Client: The target is a bacterial glycine cleavage system H protein: MSNVPASFLYAKSHEWLQPTGADTATIGITDYAQASLGDITYVQLPKVGATFAAGESFGVVESVKAASDIYAPVALTVVEINADLDAEPQRVNQSPYDEGWLIRVKLAAPLDQLAPGALLDATAYTAAIGE

The starting design is an antibody Fv: VH: QVQLVQSGAEVKKPGASVKVSCKASGYILALDSIHWVRQAPGQGLEWMGYISFWGGSTNYHQNFKDRVTMTRDTSISTAYMELSRLRSDDTAVYYCARFSFFGSEGFGMSPWGQGTTVTVSS VL: DIVMSQSPSSLSASVGDRVTITCKSSQSIYYDYLEENYLAWYQQKPGKSPKLLIYWASDRASGVPDRFSGSGSGTDFTLTISSLQPEDFATYYCQQYYSGYTFGQGTKLEIK

Co-folded model of the target and the binder:
């Protein structure tokens, strides 16, 4: 059974979003996603200042099995990247919700103005992954 | 199980205001919204607007935006809808309904309050 | 506003019949990114609050019998009741939640 923190929001494509302010958040991939990918060997992250639309790929996670795009769950601007993942990509496996964070962002709109279903709460995400 | 319980029936004169309350009992997520929908006698459902519980964002239908105010008190899980400058064609049953932006227990408006009858007559 | 037009406005049917109600939106309510149609169906009995039947055009809400099904995409949607039961005689509303939250005018289903 995957860990799904109650205070985070989730995309169907298995990105998590932790709100940190009215229009700021931290983003990574879920425990379900890291377990499905296996041992992560490389993380390609965007440049600070880059902008992405909802559903646009902002990076790539490579594992021993495959490479997978990582998608922006909502429109955003990158304000910080986790530079530690260059040397230690396995932090995404070991600590997906803490040390394995990928980007910190400014959101294009407040979370309560998003389209219904753009993000899921923990209960809805848990149901979506069949757990 | 979430239930929405609305305040009781109101009789008003034209020009007055009415404020209807909608209290959630049981579990409601802070990230849900409360919608207000009215139904005139013998007529269909008319969406009026919503208020989100998290940020307090409101979205009013154009027909009501200059007369309606929606508020909430998160400490008692209660939403309010106030409609001002009432006229006789505002006579209707006013419903509140929960909608989850984030999919808790699905999408769509569920549950609904029991309705509040507002009668506007001279 | 996205206008939702239901057809028919009313119909009569017998217990056991298969019934089809249609709903047409004035513009597409399909969101490409989520691959979802922003459509819900509701049942309302006289003197009662509406009850959610279907969301995302085809997903049944919890506790809704499987004789109720929704289909369609884009602008054209259908609610089907595969074998009418006595408790299914009610008014049915479609609703879009793509832009605003507007309802169709309703379809009254009466016993024949």
């Amino acid at each position: 059974m995957s860990n799904v923190p109650a205070s985070f929001l989730y995309a169907k494509s298995h990105e998590w979003l932790q709100p940190t302010g009215a229009d700021t958040a931290t983003i990574g991939i879920t425990d379900y996603a890291q377990a499905s990918l296996g041992d992560i060997t490389y993380v390609q992250l965007p440049k600070v200042g880059a902008t992405f639309a909802a559903g646009e790929s902002f990076g790539v996670v490579e594992s021993v099995k495959a490479a997978s795009d990582i998608y922006a769950p909502v429109a955003l601007t990158v304000v910080e990247i986790n530079a530690d993942l260059d040397a230690e990509p396995q932090r995404v496996n070991q600590s997906p919700y803490d040390e394995g964070w990928l980007i910190r962002v400014k959101l294009a709109a407040p979370l309560d103005q998003l389209a219904p279903g753009a993000l899921l709460d923990a209960t809805a995400y848990t149901a979506a992954i069949g757990e | 199980q979430v239930q929405l319980v609305q305040s009781g029936a109101e009789v008003k004169k034209p020009g007055a205001s009415v404020k209807v309350s909608c209290k959630a009992s049981g579990y409601i997520l802070a990230l849900d919204s409360i919608h207000w929908v009215r139904q005139a006698p013998g007529q269909g459902l008319e969406w009026m607007g919503y208020i989100s519980f998290w940020g307090g964002s409101t979205n009013y239908h154009q027909n009501f935006k200059d007369r309606v105010t929606m508020t909430r008190d998160t400490s008692i899980s209660t939403a309010y809808m106030e409609l001002s400058r009432l006229r006789s064609d505002d006579t209707a049953v006013y419903y509140c309904a929960r909608f989850s932006f984030f999919g808790s227990e699905g999408f769509g408006m569920s549950p609904w309050g029991q309705g509040t009858t507002v009668t506007v007559s001279s | 506003d996205i206008v939702m037009s239901q057809s028919p406005s009313s119909l009569s049917a017998s217990v056991g019949d298969r019934v089809t109600i249609t709903c047409k939106s004035s513009q597409s309510i399909y969101y490409d990114y989520l691959e979802e149609n922003y459509l819900a169906w509701y049942q309302q009995k006289p003197g009662k609050s509406p009850k959610l039947l279907i969301y995302w055009a085809s997903d049944r809400a919890s506790g809704v019998p499987d004789r109720f099904s929704g289909s369609g995409s884009g602008t054209d949607f259908t609610l089907t009741i595969s074998s009418l039961q006595p408790e299914d005689f009610a008014t049915y509303y479609c609703q879009q939640y793509y832009s605003g939250y507007t309802f169709g005018q309703g379809t009254k289903l009466e016993i024949k």

How does it sit?

Consultant: Every structure and effect here comes from a computed prediction of the interface, not from measurement. Numbering is sequential along each chain; antibody residues carry VH or VL, and the rest are the target's.

The Fv mainly covers the loop from Leu111 to Asp121. In CDR-H2, VH Ser52, VH Ser57 and the backbone of VH Gly55 hydrogen-bond to Asp112. Pro116 lies among VH Phe99, VH Phe107, VL Tyr38 and VL Tyr97. CDR-H3 makes backbone hydrogen bonds with Gly117 and Asp121, and VL Glu36 forms a salt bridge with Lys12. This is our first reference, the running best against which a new design is judged.

Client: What does VH leucine 31 to arginine do?

Consultant: The predicted effect is positive, and this design becomes the reference. The leucine, in CDR-H1, has no stable contact with the target, whereas arginine hydrogen-bonds to the backbone of Ser7. Its length and polar tip probably let it reach a partner that leucine cannot use. VL Tyr33 also gains contact with Pro73.

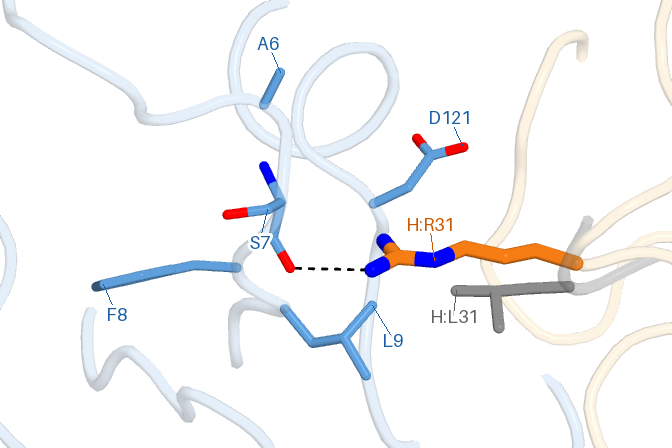
VH leucine 31 to arginine, with the old side chain gray, the new one orange, and target residues including Ser7 and Leu9 blue. Throughout, dashed lines are the polar contacts of just the one model drawn; the text goes by what most predictions agree on, which may be fewer bonds.

Client: And VH glycine 103 to alanine?

Consultant: This is expected to be a far weaker binder, so glycine stays. It only grazes Ala124, and the alanine design cannot be placed reliably on the target. The contacts do not explain the loss, though CDR-H3 may need a backbone shape that glycine allows.

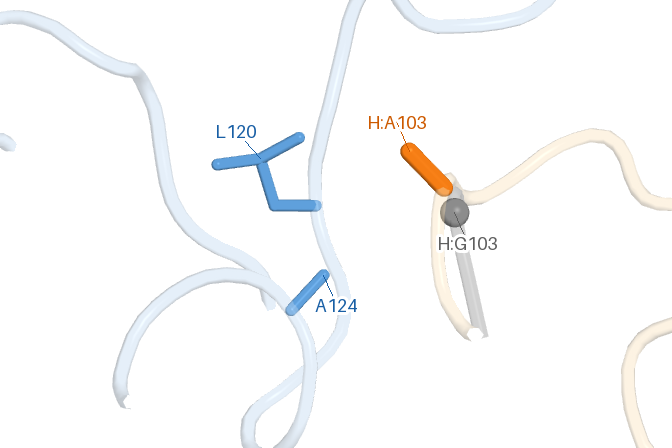
VH glycine 103 to alanine, with target Leu120 and Ala124.

Client: What about VH phenylalanine 99 to methionine?

Consultant: The predicted effect is strongly negative, and the reference stands. This CDR-H3 phenylalanine rests against Pro116; with methionine, the binding arrangement is uncertain. A flat aromatic face suits a proline ring, and a flexible chain may be a poor substitute.

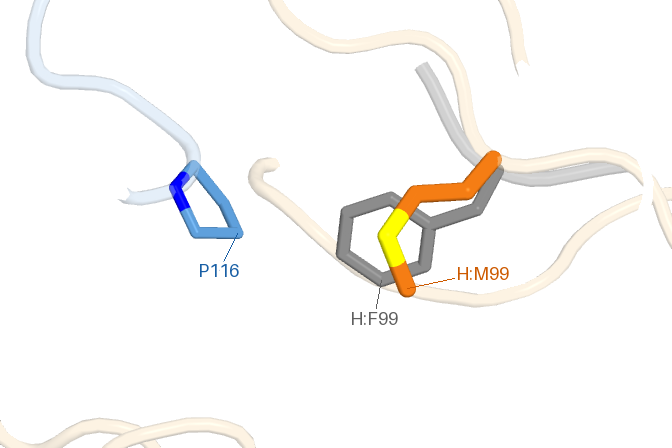
VH phenylalanine 99 to methionine, laid onto the earlier design's pose beside target Pro116.

Client: How does VH phenylalanine 101 to leucine fare?

Consultant: It is expected to be a stronger binder and is the new reference. Leucine keeps the contact with Asp112 and the backbone hydrogen bond with Gly117, and adds packing against Pro116. Its branched shape may fit this stretch of loop more closely than the ring does.

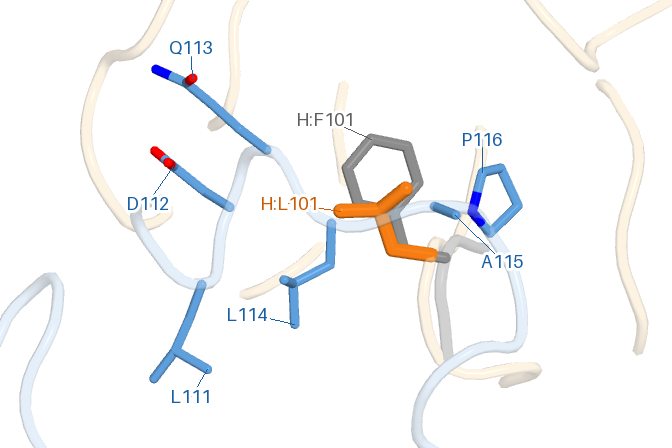
VH phenylalanine 101 to leucine, with target Leu111 through Pro116.

Client: What happens with VL tyrosine 97 to valine?

Consultant: A much weaker binder is predicted, so tyrosine remains. Its ring, in CDR-L3, lies against Pro116, which valine hardly reaches. The shorter side chain probably leaves that side of the proline uncovered.

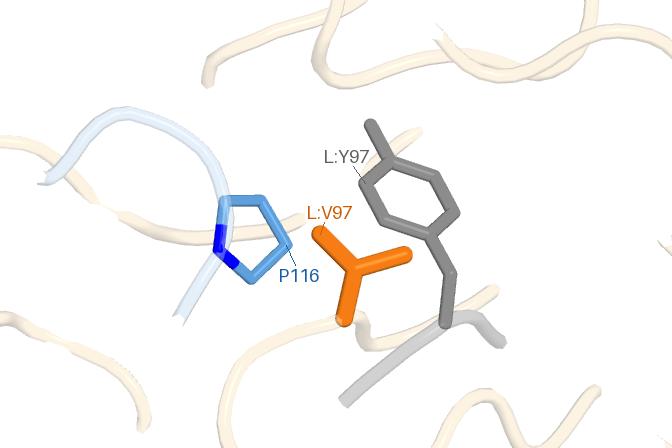
VL tyrosine 97 to valine, with target Pro116.

Client: And VH phenylalanine 107 to tryptophan?

Consultant: The predicted effect is about neutral, and the reference is unchanged. Both rings contact Gly117, but tryptophan trades Pro116 for Leu120. One nonpolar contact plausibly compensates for the other.

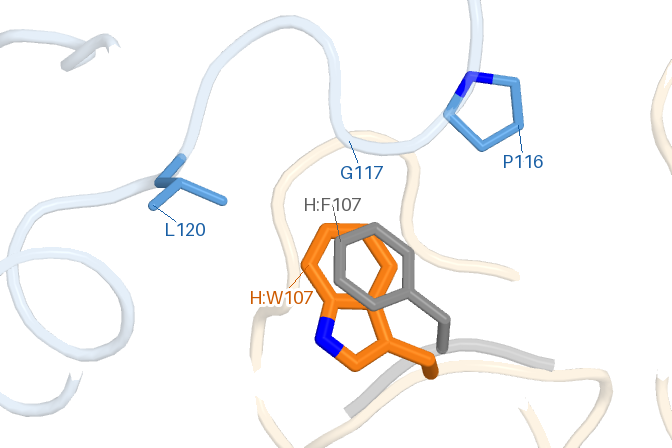
VH phenylalanine 107 to tryptophan, with target Pro116, Gly117 and Leu120.

Client: What comes of VH serine 52 to proline?

Consultant: This replacement has a negative predicted effect and is dropped. Serine both touches Asp112 and hydrogen-bonds to it, while proline has no donor and only brushes it. VH Gly55 and VH Ser57 each lose a hydrogen bond to Asp112 too, and VH Trp54 loses contact with Pro19, suggesting a wider disturbance of CDR-H2.

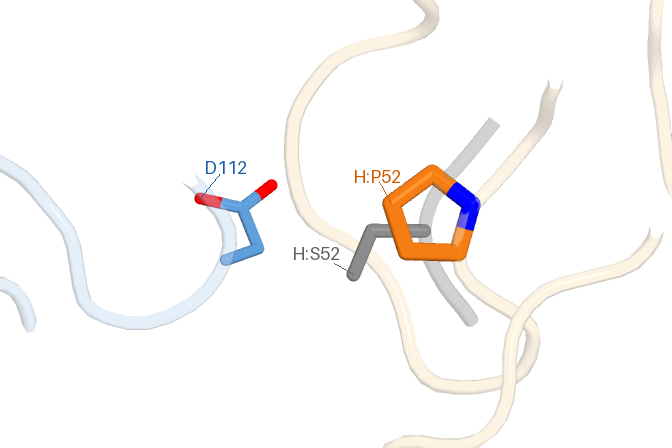
VH serine 52 to proline, with target Asp112.

Client: And VH serine 52 to phenylalanine?

Consultant: It is expected to be a weaker binder, so serine stays. The ring contacts Asp112 but cannot replace the hydroxyl's hydrogen bond. The backbone bonds from VH Gly55 and VH Ser57 to Asp112 disappear, as does the bond from VH Ser57 to Gln113. The added bulk may push the two loops apart.

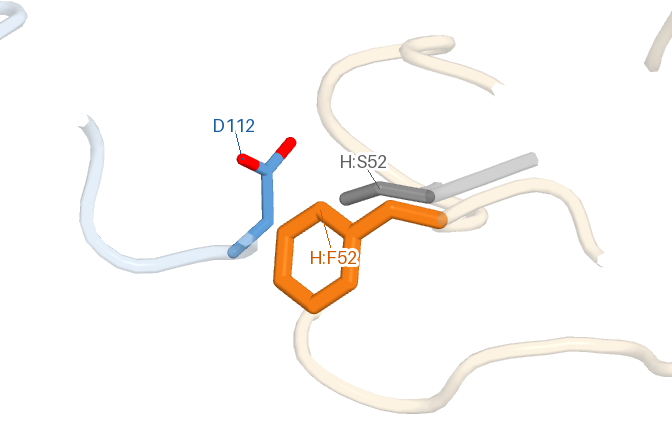
VH serine 52 to phenylalanine, with target Asp112.

Client: What does VH serine 104 to glutamate do?

Consultant: The predicted effect is negative, and the reference holds. This CDR-H3 serine makes only marginal contact with Asp121. Glutamate puts a second negative charge near that aspartate, so repulsion is the likely cause.

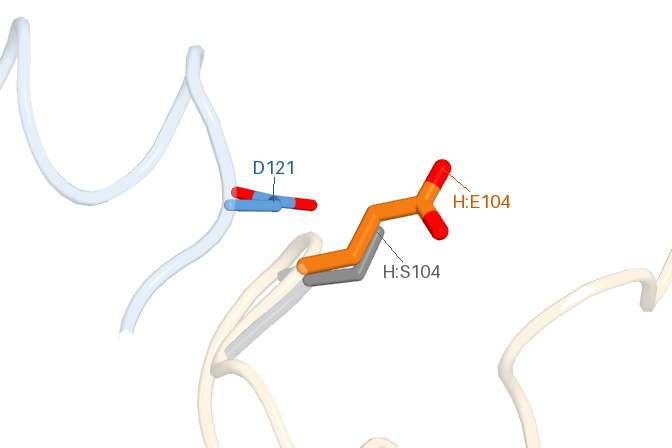
VH serine 104 to glutamate, with target Asp121.

Client: How about VH glycine 55 to tyrosine?

Consultant: The prediction is a stronger binder, which takes over as the reference. The backbone hydrogen bond to Asp112 survives, while tyrosine packs against Gly21, Ala22, Leu111 and Asp112 and hydrogen-bonds to the Gly21 backbone. A ring with a polar tip seems to suit this surface, which glycine leaves unused. At Gln113, VH Thr58 gains a backbone hydrogen bond and VH Leu101 gains packing, while VH Ser57 loses its hydrogen bond.

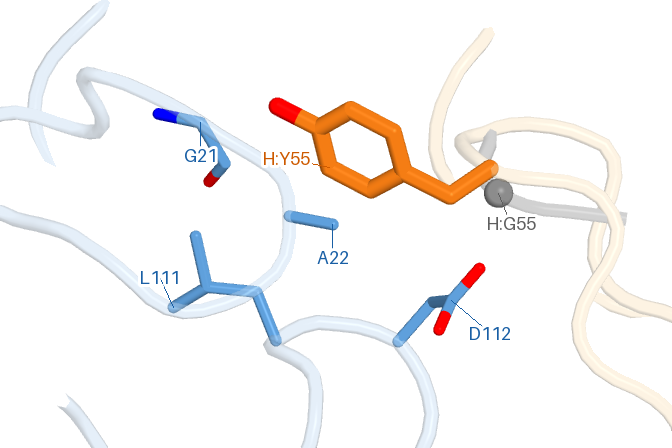
VH glycine 55 to tyrosine, with target Gly21, Ala22, Leu111 and Asp112.

Client: And VH serine 52 to tyrosine?

Consultant: The predicted effect is negative, so it is not kept. Tyrosine touches Asp112 without making serine's hydrogen bond. VH Tyr50 picks up hydrogen bonds and packing with Asp112, but VH Trp54 loses Leu9 and Asp112, and VH Tyr55 loses Leu111. The position apparently needs a hydroxyl on a short side chain.

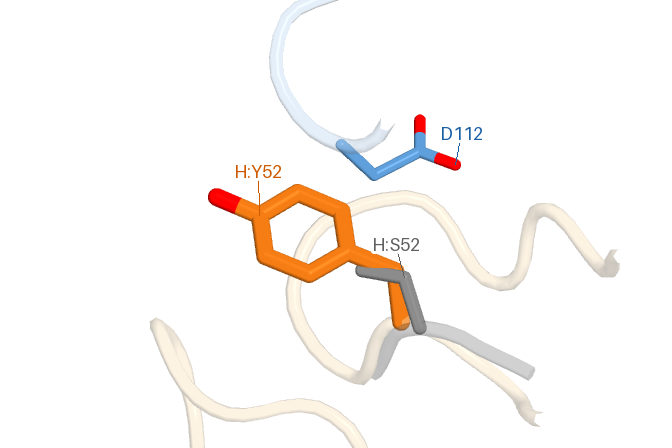
VH serine 52 to tyrosine, with target Asp112.

Client: What about VH serine 57 to tyrosine?

Consultant: Predicted binding is about the same, and the reference keeps serine. Tyrosine retains the Gln113 contact but gives up both hydrogen bonds to Asp112. VH Trp54 also loses Asp112, and VH Tyr55 loses packing against Gly21 and Leu111. The contacts do not explain why this costs so little.

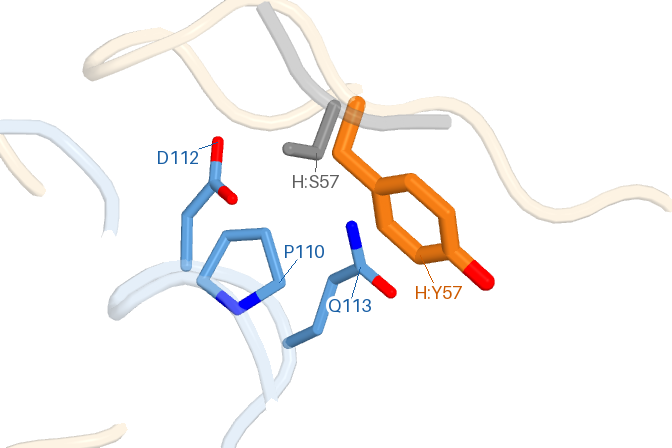
VH serine 57 to tyrosine, with target Pro110, Asp112 and Gln113.

Client: How does VL tyrosine 33 to valine compare?

Consultant: It is expected to be a similar binder and is not carried forward. Tyrosine contacts Gly55 and Pro73 of the target, whereas valine contacts Ala54 and Gly55, and VH Leu101 loses Gln113. This CDR-L1 position appears able to manage without a ring.

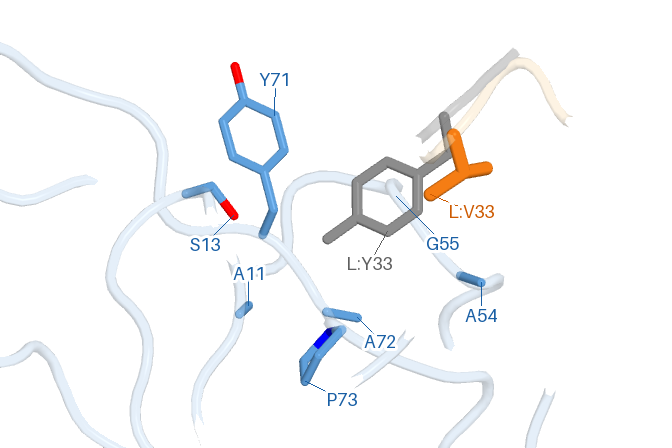
VL tyrosine 33 to valine, with target residues including Ala54, Gly55 and Pro73.

Client: And VH tyrosine 50 to phenylalanine?

Consultant: The predicted effect is essentially neutral, leaving the reference as it is. Tyrosine skims Asp112 and Gln113, phenylalanine skims only Asp112, and VH Leu101 again loses Gln113. The hydroxyl seems to contribute little.

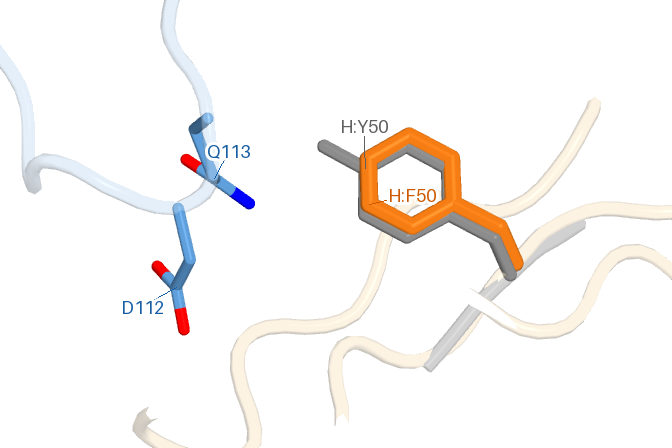
VH tyrosine 50 to phenylalanine, with target Asp112 and Gln113.

Client: What happens with VL tyrosine 101 to isoleucine?

Consultant: Little change in binding is predicted, and tyrosine stays. It has a glancing contact with Pro116, while isoleucine has no lasting contact, and VH Leu101 loses Gln113 here too. There is probably little to lose at this CDR-L3 position.

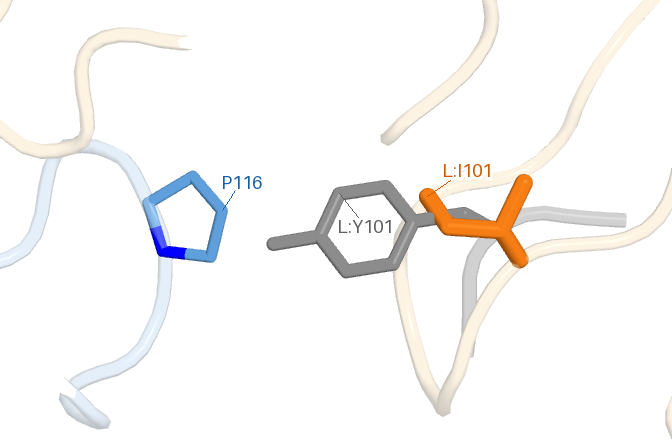
VL tyrosine 101 to isoleucine, with target Pro116.

Client: What about VL tyrosine 38 to leucine?

Consultant: This design is expected to be a weaker binder and is set aside. Tyrosine lies against Pro116 and hydrogen-bonds to its backbone; leucine scarcely reaches it and has no hydroxyl, which probably accounts for the decline. VH Tyr55 also loses Leu111, VH Leu101 loses Gln113, and VL Leu34 loses Ala118. A new hydrogen bond from VH Ser104 to Asp121 and contact between VL Tyr31 and Ala115 apparently do not compensate.

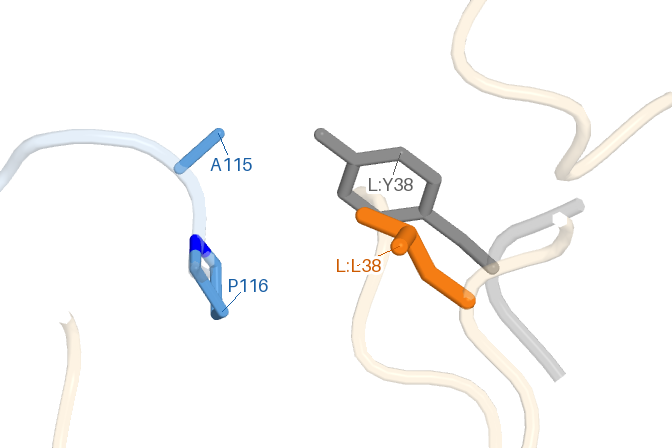
VL tyrosine 38 to leucine, with target Ala115 and Pro116.

Client: Which design is best overall?

Consultant: The one combining VH leucine 31 to arginine, VH phenylalanine 101 to leucine and VH glycine 55 to tyrosine. It is expected to be a far stronger binder than the starting design, and its interface is predicted with confidence. Its sequence is: VH: QVQLVQSGAEVKKPGASVKVSCKASGYILARDSIHWVRQAPGQGLEWMGYISFWYGSTNYHQNFKDRVTMTRDTSISTAYMELSRLRSDDTAVYYCARFSLFGSEGFGMSPWGQGTTVTVSS VL: DIVMSQSPSSLSASVGDRVTITCKSSQSIYYDYLEENYLAWYQQKPGKSPKLLIYWASDRASGVPDRFSGSGSGTDFTLTISSLQPEDFATYYCQQYYSGYTFGQGTKLEIK

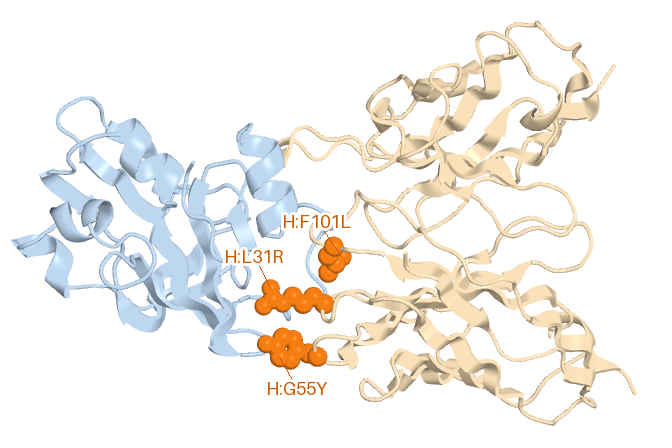
The whole final complex, with the target pale blue, the binder pale orange, and side chains that differ from the start as orange spheres.

Client: So what does this target want from a binder?

Consultant: The predictions favor a hold on both Pro116 and Asp112. Around Pro116, they favor aromatic rings at VH 99, VL 38 and VL 97, with leucine at VH 101. At Asp112, they favor a small hydrogen-bonding serine at VH 52. The interface extends usefully through side chains that reach target backbone: VH Arg31 to Ser7, and VH Tyr55 to Gly21. VH Trp54 and VH Phe102 also pack broadly, though no replacement tests their importance.

VH 50, VH 57, VH 107, VL 33 and VL 101 each tolerate the one replacement tried. The predictions argue against proline or bulky rings at VH 52, alanine in place of VH Gly103, a negative charge at VH 104 beside Asp121, and removing any of those three rings around Pro116.